Fitting a helical minibinder to a DUF3224 protein

Greasy side chains and charged ones want opposite things: the first favor burial, while the second need water or a well-placed partner. The site considered here, on a DUF3224 family protein from Alphaproteobacteria, has both. Its strands and loops mix hydrophobic residues with acids, threonines and glycines, and a binder must cover the nonpolar parts without stranding the polar ones.

The target sequence, possibly one domain of the protein, is: MFTKVVCSSLAASLHLTLAPATASAECRTVAGTIDASVVGGEPVNVLGSVSGDLAGATRAVLLDQSEGKDGVLALSLAHDFVTRSRGTLRTSDTATWTPIPGEDGVFHMMTEYTIQDGAGPLAGATGTLRNDGIADTITGLVTLRYEGELCVD

The starting binder, 81 residues long, is: SEEERKRLIERLEKALERAKENYENGILSAGGTKWLAKINFSYYLYKLGVDPEKYKEALKKAESPEKLFEVAEEILEELKQ

Predicted starting complex, target first:
């Protein structure tokens, strides 16, 4: 002998609100130099020392190459950067190598980097970089300056 | 002009000789040497008005720097004619 249950309806309003991530990206200008050497491989790799705001090391991998007018080369590359803070960046890049008149095997190099991601202290990094400088195809030495914007949340 | 043509061939030859020296002296790796030599060929052949495809297969088949420099000498001899 048991009777009854008075039961109020349970209105469970489960609002699963995903609060927007309130990441406030902090952006800063970065600049410095890159001194690098072509080291070969399949695909071709370039290893460099980085000075300035991204001080550390970098590796570029040649992904594609085509020849344009007047001996201009168009390159697609990817970079990895490892900074002294142990933060890393990965970039997707396009570059041109333009012959320098009167300079045997020497090219003016310009690169645009797009930051794809970062890790460690640079996790979630975005931004863009540009470089310009000299690529010497006789020695395999590349000397660049870079500048750009690095945003970290 | 014929003078500019001769000058360009001489510059290509000099660039390849320097690359060979750097490879033999251990300054350039085998892969780096091959890639940079092909860039120099592409540049100078373009300046000479030579179809960039003409020697592409011969240069591609060169699997070592030594073979590449052999092919390069053959191409240079052809260009000098």
């Amino acid at each position: 002998m048991f009777t009854k249950v008075v039961c109020s309806s349970l209105a469970a309003s489960l609002h699963l609100t995903l609060a927007p991530a309130t990441a406030s990206a902090e952006c800063r200008t970065v600049a410095g130099t890159i001194d690098a050497s072509v080291v070969g491989g399949e695909p071709v790799n370039v290893l460099g020392s980085v000075s300035g705001d991204l001080a550390g090391a970098t590796r570029a991998v040649l992904l594609d190459q085509s020849e344009g007018k007047d001996g201009v080369l168009a390159l697609s590359l990817a970079h990895d950067f490892v900074t002294r803070s142990r933060g890393t960046l990965r970039t997707s890049d396009t570059a041109t190598w333009t012959p320098i008149p009167g300079e045997d095997g020497v090219f003016h190099m310009m690169t645009e980097y797009t930051i794809q991601d970062g890790a460690g202290p640079l996790a979630g990094a975005t931004g863009t970089l540009r470089n310009d400088g000299i690529a010497d195809t006789i020695t395999g030495l590349v000397t660049l300056r870079y500048e750009g914007e690095l945003c970290v949340d | 002009s014929e003078e500019e043509r001769k000058r360009l061939i001489e510059r290509l030859e000099k660039a390849l000789e320097r690359a060979k020296e750097n490879y033999e002296n251990g300054i350039l790796s085998a892969g780096g040497t091959k890639w940079l030599a092909k860039i120099n060929f592409s540049y100078y052949l373009y300046k000479l008005g030579v179809d960039p495809e003409k020697y592409k297969e011969a240069l591609k088949k060169a699997e070592s720097p030594e073979k590449l420099f052999e092919v390069a000498e053959e191409i240079l001899e052809e260009l000098k004619q």

All structures and outcomes here are computed by a structure prediction model, and real binding may differ.

The binder's second helix lays Trp35 and Ile39 on the target's strands, while its first helix and the connecting loop meet the target's loops. Every replacement is in the binder, and each variant is compared with the baseline, the best design up to that point.

What does Arg18→Asn do in the first helix? Result: the variant ranks worse. Arg18 lies against the target's Ile138, and asparagine lacks its long aliphatic stem. That may be the loss that matters, but the model cannot place this variant reliably, so the new contacts are unknown.

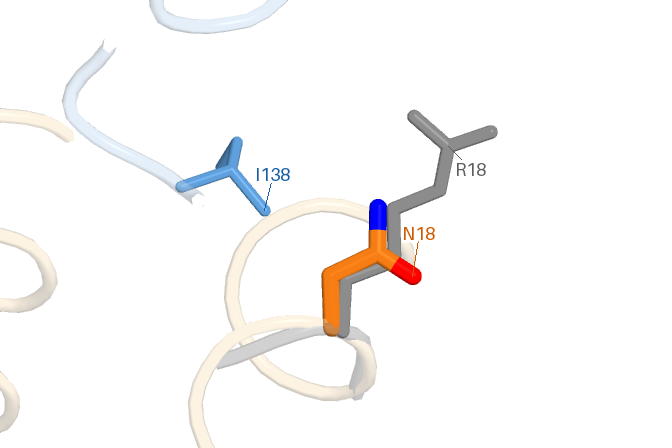
Arg18→Asn near the target's Ile138, with the variant overlaid on the earlier pose, the old side chain in gray, the new one in orange and target residues in blue. Here and below, any dashes link polar atoms that lie close in one sampled model; a bond that most other predictions lack is treated as absent in the text.

How does Trp35→Ser fare in the second helix? Result: it is predicted to destabilize the complex. The tryptophan covers the target's Val38, Val44, Leu62 and Trp97 and hydrogen-bonds to its Gln65. No dependable binding arrangement emerges with serine, which is presumably too small to cover that patch.

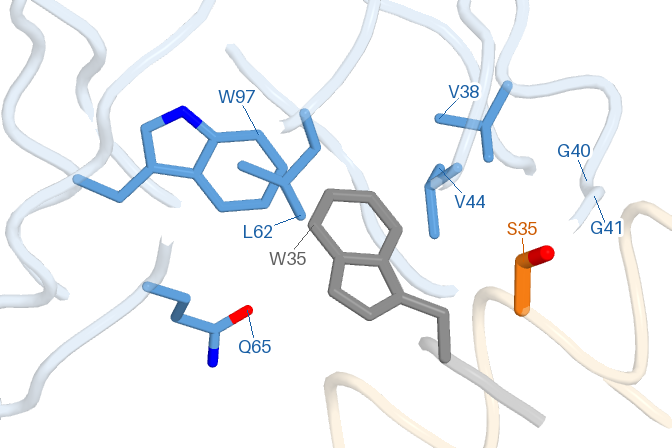
Trp35→Ser with the target's Val38, Val44, Leu62, Gln65 and Trp97.

What about Ala19→Arg + Tyr46→Trp, one in each of these helices? Result: the pair is predicted to be strongly deleterious. Ala19 only grazes the target's Ile138, while Tyr46 rests on the target's Lys69 and Asp70 and hydrogen-bonds to the latter's side chain and backbone. Both replacements add bulk, but the variant's position is uncertain and the blame cannot be divided.

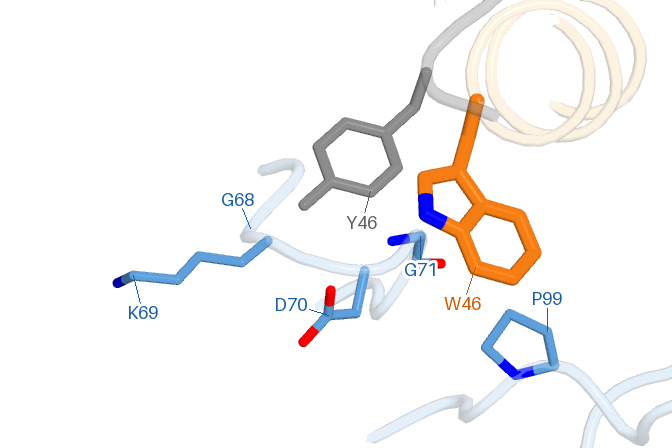
Tyr46→Trp beside the target's Lys69, Asp70, Gly71 and Pro99.

And Tyr46→Arg alone? Result: it ranks better. The position trades its contacts with the target's Lys69 and Asp70 for packing and a salt bridge with the target's Glu67, which also gains a hydrogen bond from the binder's Ser42. Elsewhere, the binder's Leu36 and Tyr44 settle against the target's Trp97 and Asp104, respectively. A flexible positive side chain seems to suit this acidic edge, and Arg46 joins the baseline.

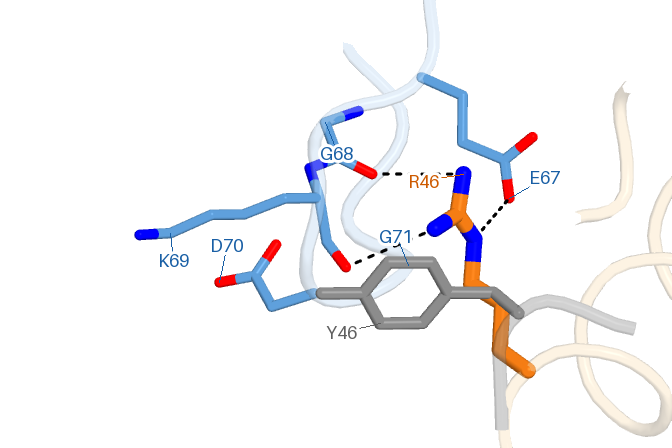
Tyr46→Arg beside the target's stretch from Glu67 to Gly71.

What happens with Ile39→Val, in the middle of the second helix? Result: the replacement is predicted to be damaging. Valine touches the same target residues as isoleucine, Leu73 and Phe107, so the contacts alone do not explain the drop. With one carbon fewer, it may fill the space less snugly.

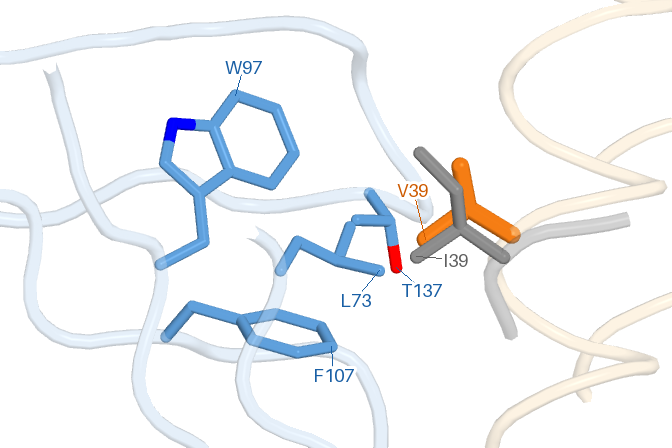
Ile39→Val among the target's Leu73, Trp97, Phe107 and Thr137.

How does Arg18→Tyr + Tyr43→Phe compare? Result: it ranks worse. Tyr18 keeps the contact with the target's Ile138 and adds Thr139, while Phe43 spreads from the target's Pro99 to Asp104, Gly105 and Phe107. Among other shifts, however, the binder's Asn22 loses its hydrogen bond to the target's Ile138 backbone, and its Tyr44 loses one to the target's Asp104. The new packing may not repay those losses, though neither replacement can be singled out.

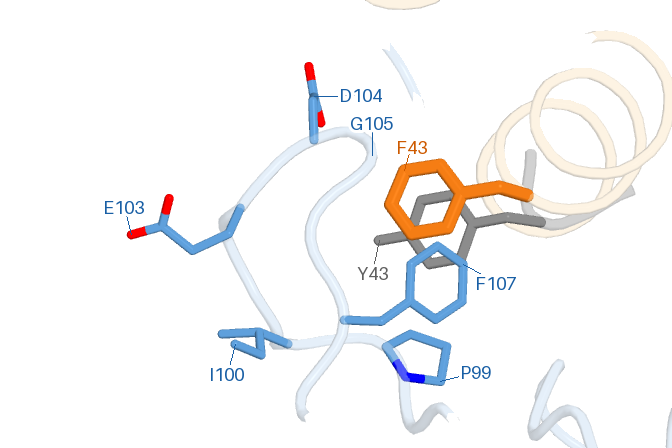
Tyr43→Phe with the target's Pro99, Asp104, Gly105 and Phe107.

What does Lys61→Glu do in the third helix? Result: it is predicted to be neutral. Neither side chain has a persistent contact with the target, which probably explains why reversing the charge matters so little. The baseline keeps lysine.

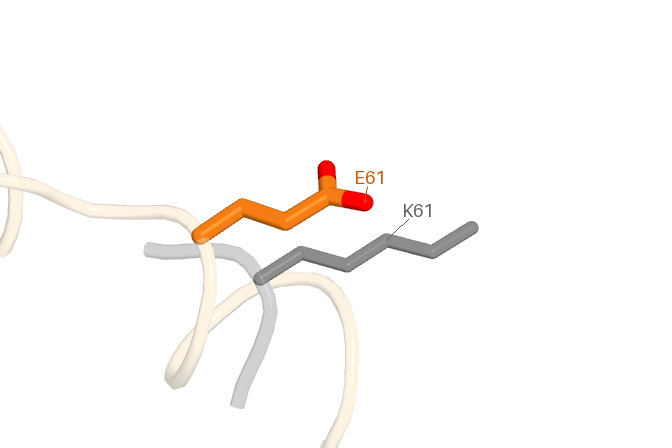
Lys61→Glu, with no target residue near enough to be drawn.

What comes of Ala19→Ile + Gly32→Val? Result: together they are predicted to stabilize the complex greatly. Ala19 has no lasting contact in the baseline, whereas Ile19 sits against the target's Ile138. Early in the second helix, Gly32 merely brushes the target's Val38 and Gly40, whereas Val32 packs against its Val38 and Val39. The binder's Ser29 also moves its hydrogen bond from the target's Val39 backbone to that of Gly40, and the binder's Asn40 gains one to the target's Thr137 backbone. Both replacements plausibly fill hydrophobic gaps, though their separate shares are unknown. Both are carried forward.

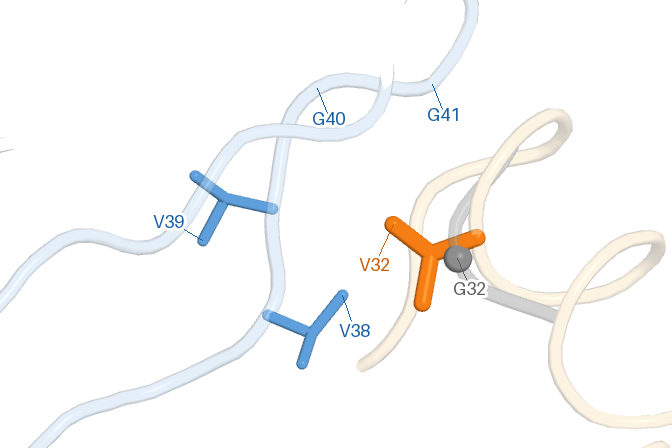
Gly32→Val beside the target's Val38, Val39, Gly40 and Gly41.

What is the effect of Ser29→Asn, in the connecting loop? Result: the variant ranks worse. Both residues hydrogen-bond to the backbone of the target's Gly40, so the contacts offer no explanation. The smaller serine may simply make that bond more comfortably.

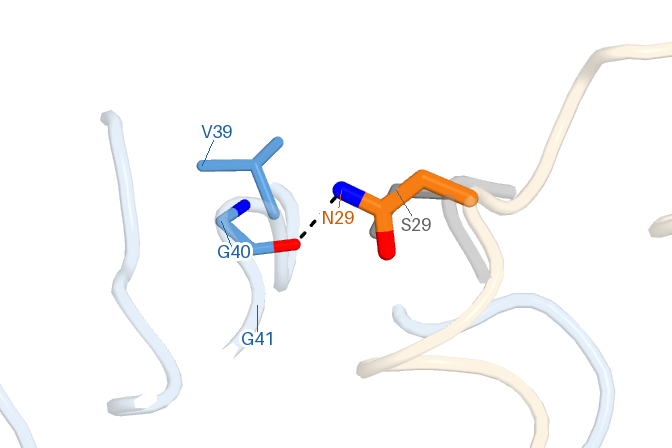
Ser29→Asn near the target's Val39, Gly40 and Gly41.

How does the second helix take Asn40→Met? Result: this is predicted to be highly damaging. Asn40 hydrogen-bonds to both the side chain and the backbone of the target's Thr137. Methionine has no amide to do the same, a likely reason that the model finds no convincing fit.

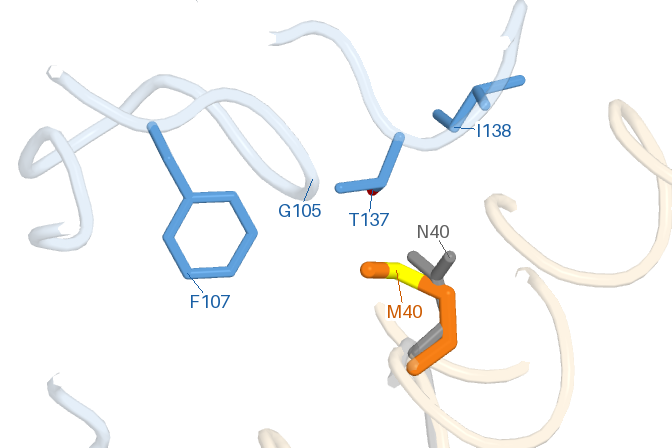
Asn40→Met with the target's Gly105, Phe107, Thr137 and Ile138.

What about Ala15→Ser in the first helix? Result: it is predicted to be tolerated, ranking about level with the baseline. Alanine skims the target's Ile138, and serine skims both that residue and Asp104. The binder's Asn40 loses its bond to the target's Thr137 backbone, and its Tyr44 stops packing on the target's Asp104, at no evident cost. Alanine stays.

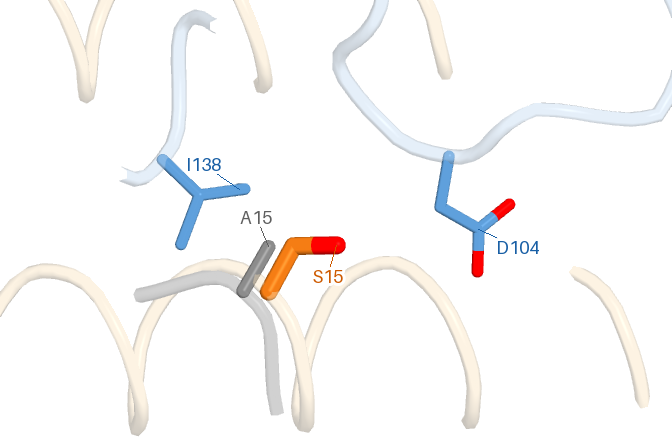
Ala15→Ser near the target's Asp104 and Ile138.

How does Asn40→Tyr rank? Result: far worse, and without a trustworthy placement. Tyrosine can form hydrogen bonds, but its hydroxyl sits at the far end of a rigid ring, probably in the wrong place to reproduce asparagine's hold on the target's Thr137.

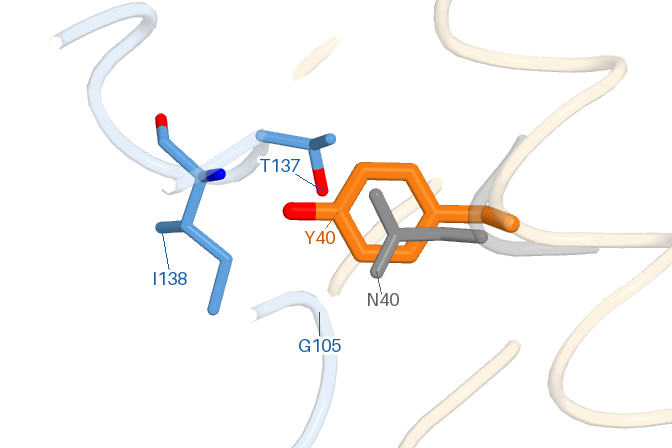
Asn40→Tyr with the target's Gly105, Thr137 and Ile138.

What follows from Arg11→Tyr + Leu28→Glu, in the first helix and the loop? Result: the pair is predicted to destabilize the complex severely. Arg11 forms a salt bridge with the target's Asp104 that tyrosine cannot supply. Leu28 lightly touches the target's Ile138 and Thr139, where a carboxylate might be unwelcome. Either change could be responsible, and the model leaves the new interface unresolved.

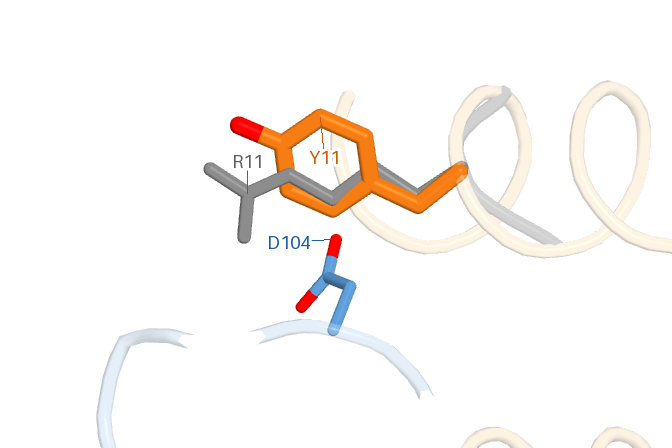
Arg11→Tyr near the target's Asp104, with the variant overlaid on the earlier pose.

What does Val32→Gln do? Result: it is predicted to be strongly deleterious. Val32 nestles against the target's Val38 and Val39, and glutamine brings a longer, polar side chain to that greasy spot. The variant cannot be positioned with confidence, but the outcome suggests that compact hydrophobic bulk is what suits this position.

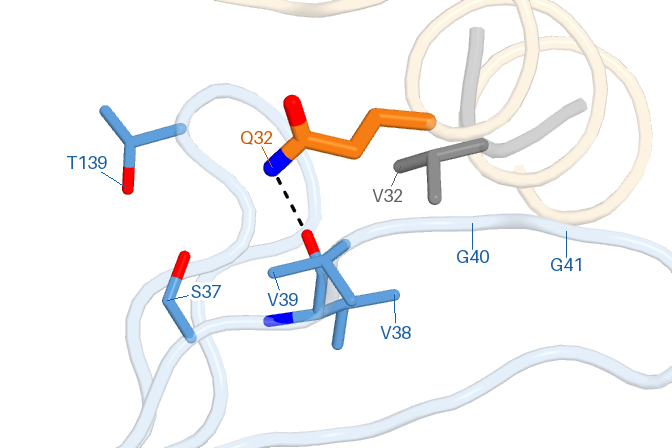
Val32→Gln near the target's Val38, Val39, Gly40 and Thr139.

How does Leu36→Phe + Asn40→Pro fare, both in the second helix? Result: the variant ranks far worse. Leu36 rests on the target's Thr137, and Phe36 extends that contact to Val38, Trp97 and Gly140. Pro40, however, makes no lasting contact, so the hydrogen bonds to the target's Thr137 vanish, and proline tends to disrupt helices. Given the other results at position 40, it is the likelier culprit, but phenylalanine's own effect remains unknown.

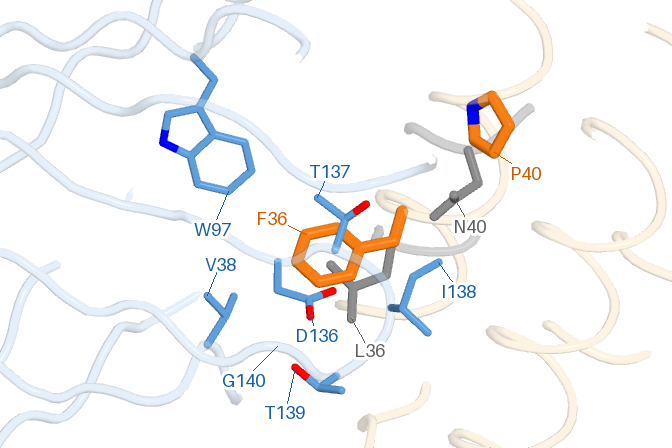
Leu36→Phe + Asn40→Pro with the target's Val38, Trp97, Thr137 and Gly140.

And Asn40→Ala? Result: it is predicted to be very damaging. The model gives no reliable arrangement for the complex. Alanine is small and comfortable in helices, so crowding is an unlikely cause, which points to the missing hydrogen bonds with the target's Thr137.

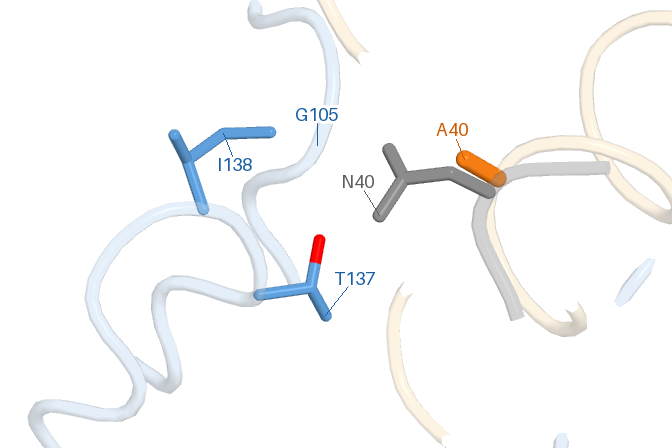
Asn40→Ala with the target's Gly105, Thr137 and Ile138.

What happens with Ala15→Val? Result: it is predicted to be advantageous. Where alanine hardly reaches the target's Ile138, valine packs against both Ile138 and Asp104. The binder's Asn40 gives up its bond to the target's Thr137 backbone but keeps the one to the side chain, and some packing by the binder's Ile39 and Tyr44 is lost. Since serine made little difference here, the extra nonpolar bulk probably accounts for the gain. Val15 enters the baseline.

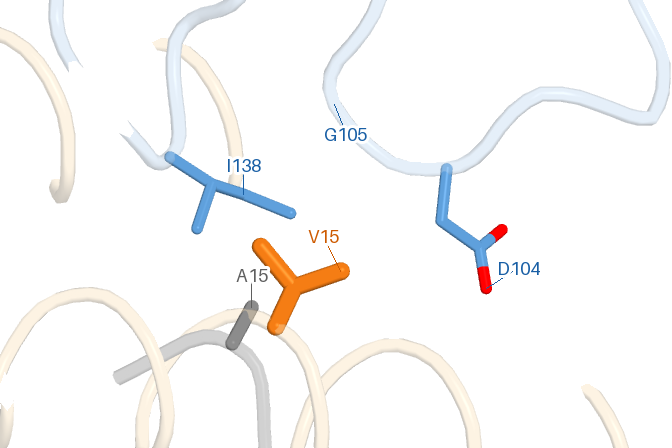
Ala15→Val with the target's Asp104, Gly105 and Ile138.

How does Asn40→Met behave with Val15 in place? Result: it ranks far worse here too. This time the methionine can be placed, lying against the target's Gly105, Phe107 and Thr137. The hydrogen bond to that threonine is gone, as is a salt bridge between the binder's Lys34 and the target's Glu42. Nonpolar contact appears to be a poor substitute for the amide.

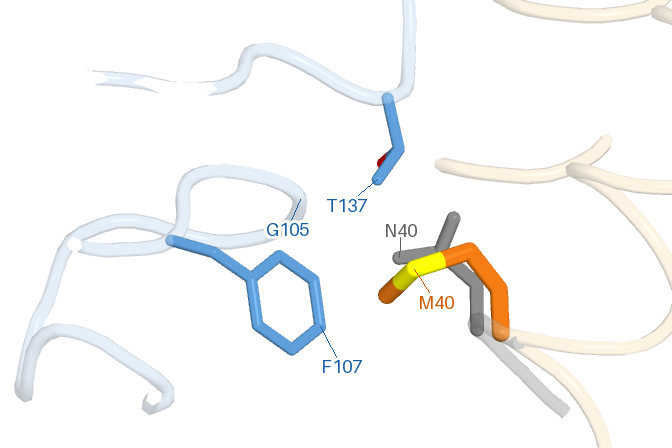
Asn40→Met with the target's Gly105, Phe107 and Thr137.

What does Leu28→Phe do in the loop? Result: it is predicted to be deleterious. Leucine only brushes the target's Ile138, Thr139 and Gly140. Phenylalanine presses on Thr139 and Gly140, but the binder's Ile19 loses its packing against the target's Ile138. The ring may gain its contacts by nudging the first helix away.

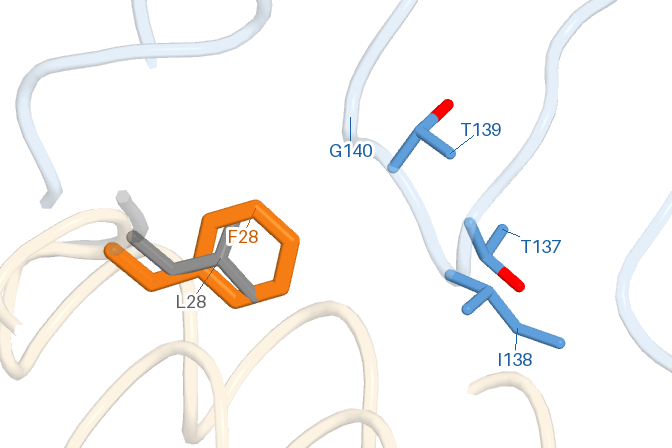
Leu28→Phe beside the target's Thr137, Ile138, Thr139 and Gly140.

The best design overall carries Ala15→Val + Ala19→Ile + Gly32→Val + Tyr46→Arg. It ranks far better than the starting binder, and its interface is predicted with confidence.

Its sequence is: SEEERKRLIERLEKVLERIKENYENGILSAGVTKWLAKINFSYYLRKLGVDPEKYKEALKKAESPEKLFEVAEEILEELKQ

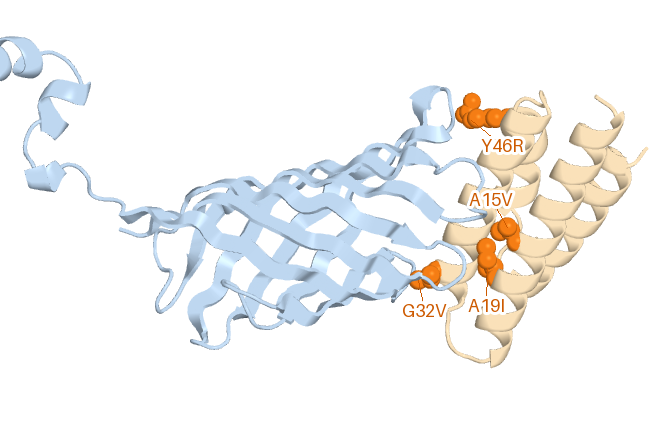
The whole final complex, with the target in pale blue, the binder in pale orange and the side chains that differ from the start as orange spheres.

For this target, the predictions favor well-sized hydrophobic side chains interspersed with specific polar ones. On the strands, the binder's Trp35 covers the target's Val38, Val44, Leu62 and Trp97, its Ile39 meets the target's Leu73 and Phe107, and its Val32 fits against the target's Val38 and Val39. Around the target's Ile138, the favored set is the binder's Val15, Ile19 and long-stemmed Arg18.

Among the polar positions, the predictions most clearly favor the binder's Asn40, whose short amide bonds to the target's Thr137. They also favor Arg46 opposite the target's Glu67 and a small Ser29 against the target's Gly40 backbone. The binder's Arg11 pairs with the target's Asp104 and looks worth keeping, although it is never replaced alone.

The predictions argue against shrinking binder positions 18, 35 or 39, putting a long polar side chain at 32 or a ring at 28, and giving up Asn40. Above all, they discourage trading a well-placed hydrogen bond for extra packing.